# Designing a minibinder against a Streptomyces anti-sigma factor antagonist

Target, the anti-sigma factor antagonist: MTEETSWLGGTAPDWPGGRAQNCVRVSECAEPGAWVVKVEGALDMDSMDPFAQALMAAAHRMPRVVVDASGVIFADSMFLNLLLRVRPETHVVVAAPRPNLRRLLELTGVDRVLDVCETVSDALS

Starting binder: SSRRRRKYSEEDKEVIRKFKRQQERHREYYRRAMRAGKKEGEKEKRQLERSFEDLKDLLEEILEQ

Predicted starting complex, target first:
Amino acid sequence: MTEETSWLGGTAPDWPGGRAQNCVRVSECAEPGAWVVKVEGALDMDSMDPFAQALMAAAHRMPRVVVDASGVIFADSMFLNLLLRVRPETHVVVAAPRPNLRRLLELTGVDRVLDVCETVSDALS
Amino acid sequence: SSRRRRKYSEEDKEVIRKFKRQQERHREYYRRAMRAGKKEGEKEKRQLERSFEDLKDLLEEILEQ
């Protein structure tokens, strides 16, 4: 059981209740000049759709979209793929990534082509 | 320059290779879904393919260092 350290480059970690417990929650908040999309849970191809739809809709409408990643415990390549997909349409900022997600962003170099902030507050400045 | 001078351990590169293989599987899945007449528009299809190429390029750049 190494939730945040065992998922790099692989599949979502097993939960005490099994993989059928992959619940993703998405919430959104309007801020001056930006849209905040908060996502919580383990993000993989099977669970990504609610976040993807919220993010793409926000990217169409707002000049800046802040992804609050503070609740992301796992992300596969589709998460990075999605960020890169919306990057041409909005100023996307990933805020508050947990250590393992931060390492993924650094390891893949994605942090060099989009902004990553330590807090949502920093991302809104 | 930090990108050109960063040294990646063999362990790091193996993680990147796994991630690259995962991305290739996802890309094939979406290509098959598009051929099956999914309701994606032409713009969405181009955006998706471009995002797969962009991520692939980032990962390959790292593996070449």

Nothing was measured in a laboratory: every structure and outcome here was computed.

## Round 1: F19->H + Y30->F

Binder F19 lay against target D76, S77, L80, L104 and T108, while binder Y30 touched target M78. Given both substitutions, the variant was expected to fall far short of its parent, the starting design, in binding. No reliable binding arrangement emerged. Polar histidine may have suited the leucine-rich patch poorly, but neither substitution was tested alone.

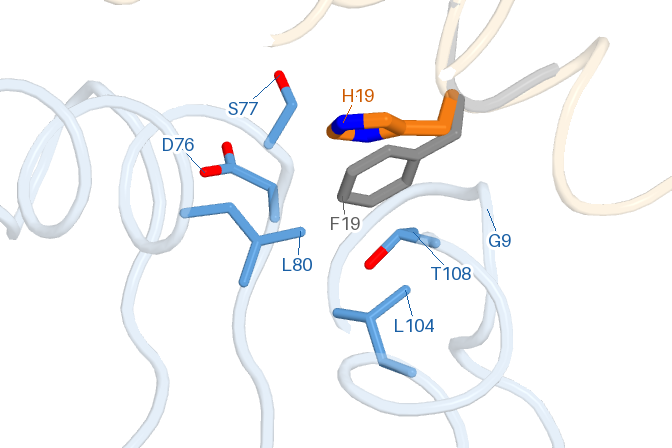
F19->H laid onto the parent's pose, with the old side chain gray, the new one orange, and target residues including L80, L104 and T108 blue. In every panel, a dashed line is a polar contact in that particular model; only those that persist from model to model count as bonds in the text.

## Round 2: R5->K + V15->E

Binder R5 had no lasting target contact, and V15 touched target L8 and L107. The variant complex was predicted to bind more tightly, and this design became the parent. K5 stayed unengaged, while E15 kept the L107 contact and formed a salt bridge with target R103. Binder Y8 also gained a hydrogen bond to the backbone of target E106. The new charge pair was the likeliest explanation, though it was not isolated.

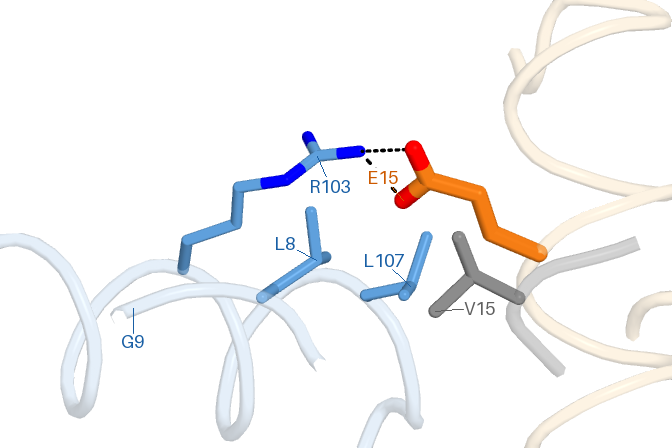
V15->E with target L8, G9, R103 and L107.

## Round 3: R4->D + Q22->L + Q47->W

Binder R4 touched target R112, Q22 grazed target D76 and S77, and Q47 met target R85 and hydrogen-bonded to target E89. Carrying these substitutions, the binder was predicted to attach far less firmly. It could not be placed with confidence. Replacing two glutamines with hydrophobic residues beside polar target groups may have contributed.

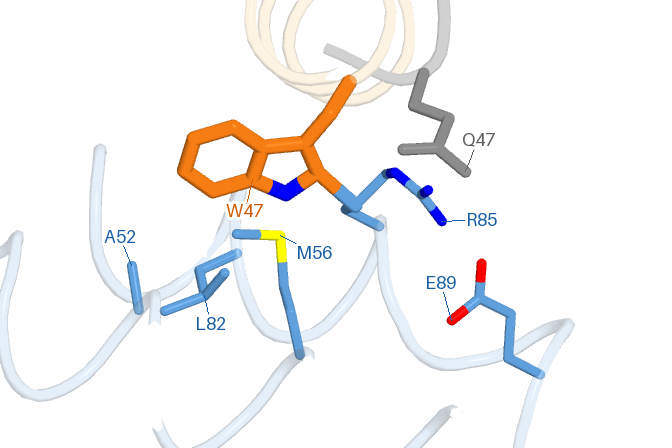
Q47->W with target residues including L82, R85 and E89.

## Round 4: Q22->F

Q22, in the binder's first helix, only brushed target D76 and S77. When phenylalanine was introduced, the modelled complex was much weaker and had no dependable pose. Such light contacts hardly explained the loss, but a bulky hydrophobic group may have been unsuitable at this polar site, consistent with the earlier leucine variant.

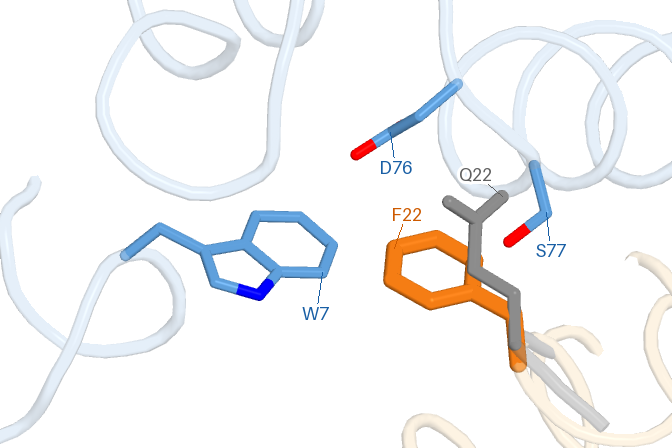
Q22->F with target W7, D76 and S77.

## Round 5: L55->R + L58->I

In the binder's second helix, L55 rested on target L80 and L84, and L58 on target V110 and V113. Evaluating the pair computationally suggested far poorer binding, with no trustworthy placement. Burying a charge among leucines was a plausible cause, although isoleucine's different branching could also have mattered.

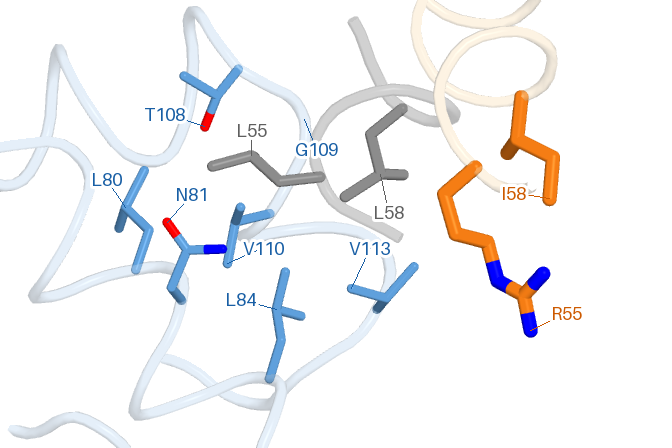
L55->R + L58->I laid onto the parent's pose, with target residues including L80, L84, V110 and V113.

## Round 6: Q23->R + D54->M + L55->F

Binder Q23 touched target S77, D54 skimmed target L84, and L55 sat on target L80 and L84. The variant lost much of its predicted affinity. Yet R23 still touched S77, M54 reached target L84 and V113, and F55 spread across target S77, L80, N81, L84, T108 and V110. The wider contacts did not explain the loss; crowding was one possibility.

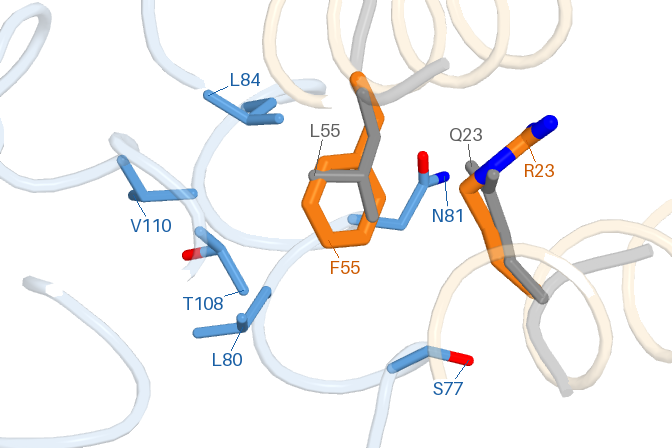
Q23->R + L55->F with target residues including S77, L80 and L84.

## Round 7: Q23->M

Q23, in the binder's first helix, leaned on target S77. Given methionine there, the variant was expected to surpass the parent in binding, and it was carried forward. M23 touched the same serine, so the contacts left the gain unexplained. Perhaps a flexible, nonpolar chain was easier to bury than an amide.

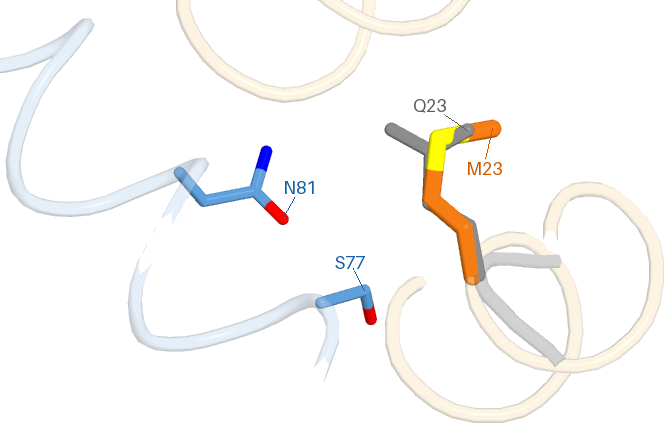
Q23->M with target S77 and N81.

## Round 8: E15->I + I16->M + Y30->V

Binder E15 paired with target R103, I16 touched target L107, and Y30 covered target M45 and M78. The variant complex was predicted to bind far less tightly than the parent. The pose shifted: I15 only grazed L107, M16 met target T108, V30 had no stable contact, and binder F52 left M78. Losing both the salt bridge and aromatic packing probably contributed.

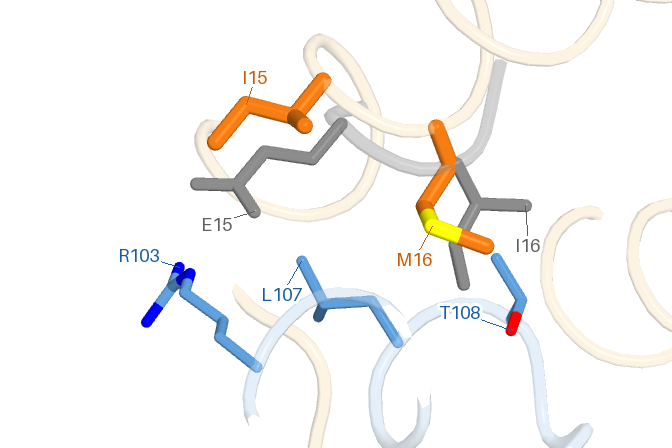
E15->I + I16->M with target R103, L107 and T108.

## Round 9: I16->A

Binder I16 lay against target L107. Carrying alanine instead, the binder was expected to attach much less firmly. A16 still touched L107, but binder E15 lost its salt bridge to target R103. Isoleucine's bulk may therefore have helped position the neighbouring charge pair.

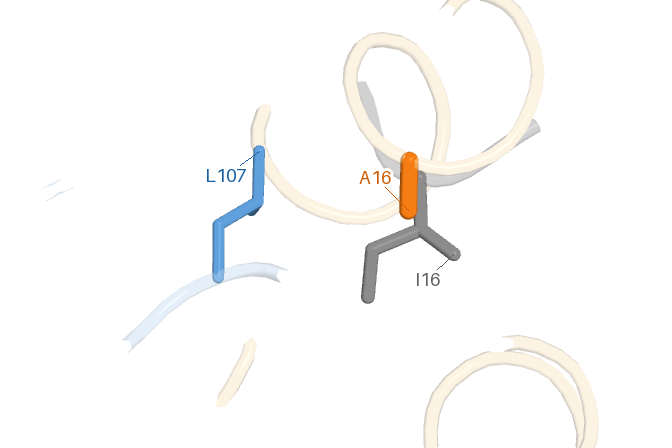
I16->A with target L107.

## Round 10: R4->K + S51->G + L59->I

Binder R4 brushed target R112, and L59 touched target T108. Binder S51 hydrogen-bonded to target N81 and met target L84 and R85. When all three substitutions were introduced, the modelled complex was tighter, and the variant became the parent.

K4 made no lasting contact, G51 only skimmed serine's former partners, and I59 stayed on T108. Binder L48 gained a backbone hydrogen bond to N81 and packing against R85. Removing the serine side chain may have let the second helix settle closer, though no single substitution could be credited.

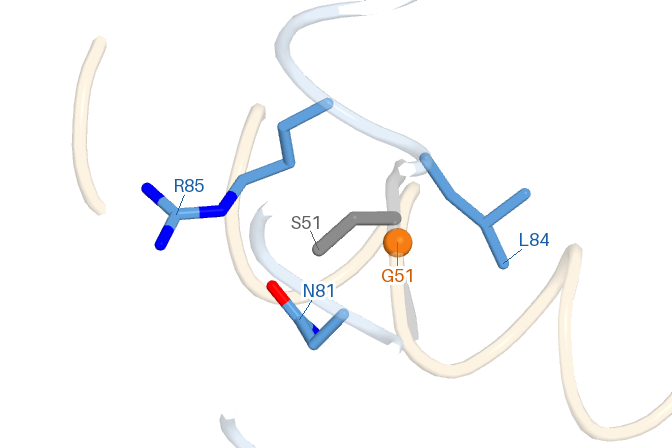
S51->G with target N81, L84 and R85.

## Round 11: Y8->M + D12->W + Q47->Y

Binder Y8 hydrogen-bonded to the backbone of target E106 and touched target L107. Binder D12 paired with target R103, and Q47 met target R85. Modelling suggested far poorer binding and gave no reliable arrangement. Removing a hydrogen bond and a nearby salt bridge together may have released this end of the binder.

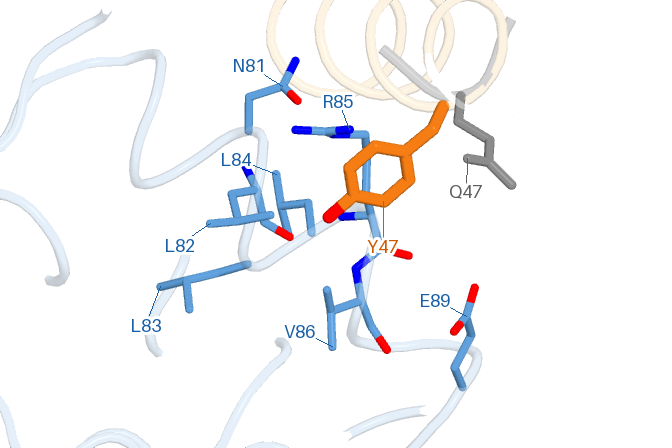
Q47->Y laid onto the parent's pose, with target residues including N81, R85 and E89.

## Round 12: Q47->E

Q47, in the binder's second helix, rested against target R85. The variant roughly kept its predicted affinity, and the parent was retained. E47 touched R85 without forming a salt bridge, and binder L58 gained contact with target L84. Merely placing opposite charges near each other apparently added little.

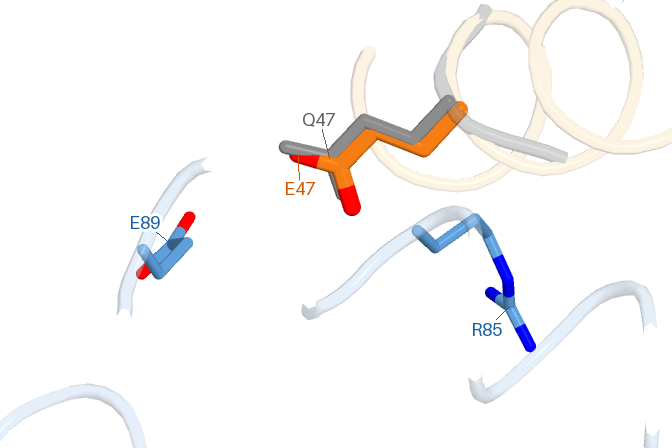
Q47->E with target R85 and E89.

## Round 13: S2->N + H26->D + I62->V

Binder S2 had no stable contact, H26 touched target D76 and hydrogen-bonded to target S77, and I62 met target T108. Given these substitutions, the variant was expected to roughly equal the parent in binding, and it was not adopted. N2 remained free, D26 kept the hydrogen bond despite the like charge of D76, and V62 lightly touched target L107, T108, G109 and R112. The preserved bond may have helped make the combination tolerable.

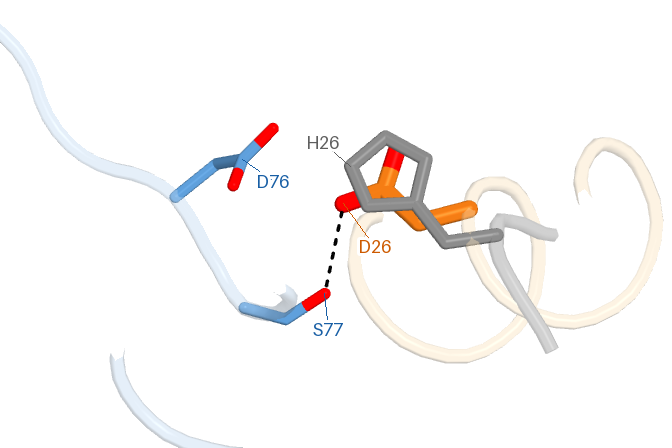
H26->D with target D76 and S77.

## Round 14: L48->Q + L58->R

Binder L48 touched target R85 and bonded through its backbone to target N81, while L58 covered target V110 and V113. The variant complex was computed to bind far less tightly, and its geometry was uncertain. Arginine probably suited the two valines poorly, although losing L48's packing could also have counted.

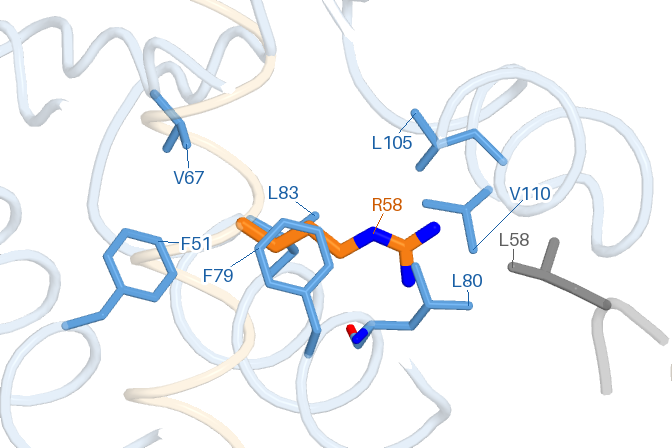
L58->R laid onto the parent's pose, with target residues including L80, L83 and V110.

## Round 15: Y8->F + F52->Q

Binder Y8 bonded to the backbone of target E106 and touched target L107, while F52 lay on target M78. Carrying both substitutions, the binder was predicted to attach far less firmly, with no well-defined pose. Phenylalanine lacked tyrosine's hydrogen-bonding hydroxyl, and glutamine offered the methionine no aromatic face; either loss might have been responsible.

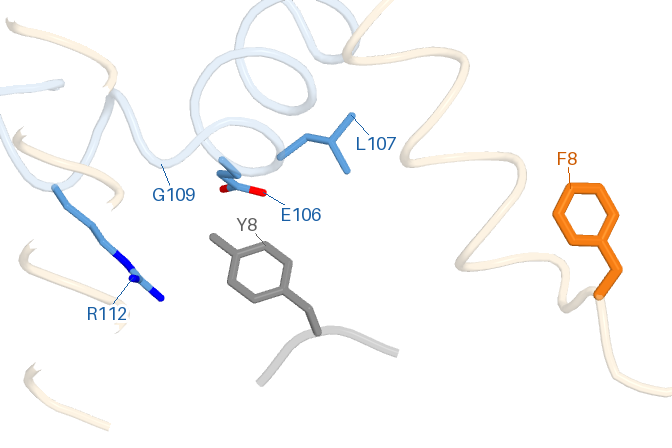
Y8->F laid onto the parent's pose, with target E106, L107, G109 and R112.

## Round 16: D12->E

Binder D12 formed a salt bridge with target R103. When glutamate was introduced, the predicted complex was much weaker. The binder took a different pose, with E12 pairing with target R87 and touching target V113. Since the charge was unchanged, the original site seemed to depend on side-chain length.

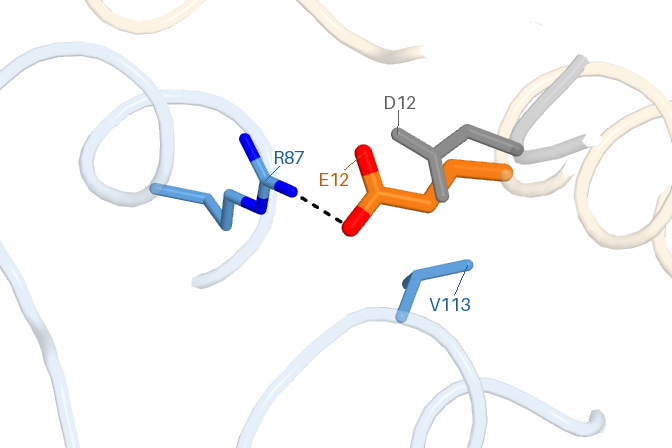
D12->E with target R87 and V113, the old binder laid onto the new pose.

## The final design and what the target favored

The best design came from round 10 and was predicted to bind far better than the start, with a confidently modelled interface. It carried R4->K + R5->K + V15->E + Q23->M + S51->G + L59->I.

Final binder: SSRKKRKYSEEDKEEIRKFKRQMERHREYYRRAMRAGKKEGEKEKRQLERGFEDLKDLIEEILEQ

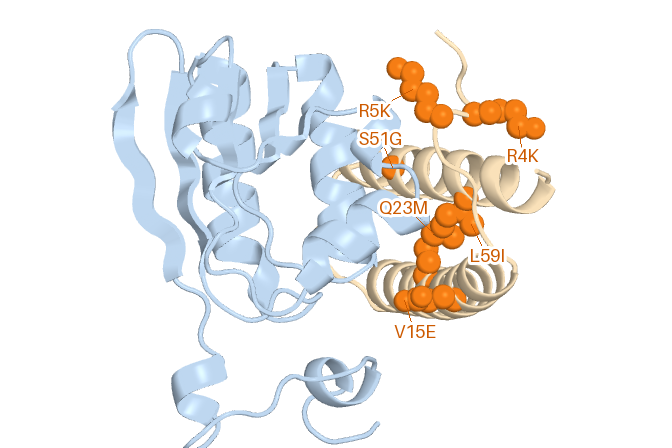
The whole final complex, with the target pale blue, the binder pale orange, and side chains that differ from the start as orange spheres.

The predictions favored a hydrophobic centre: binder F19 and L55 around target L80, binder F52 on target M78, binder L58 on target V110 and V113, and binder I59 and I62 on target T108. Beside it, they favored two acids facing target R103, a short aspartate at binder position 12 and a glutamate at 15, with binder I16 and Y8 on target L107. Methionine was preferred at binder position 23, and glycine at 51 belonged to a favorable combination. Binder positions 26 and 47 tolerated acids.

The clearest things to avoid in the binder, by these predictions, were lengthening D12, shrinking I16 and placing phenylalanine at 22. Combined substitutions also argued, less conclusively, against polar or charged residues in the hydrophobic centre and against removing the hydroxyl of binder Y8.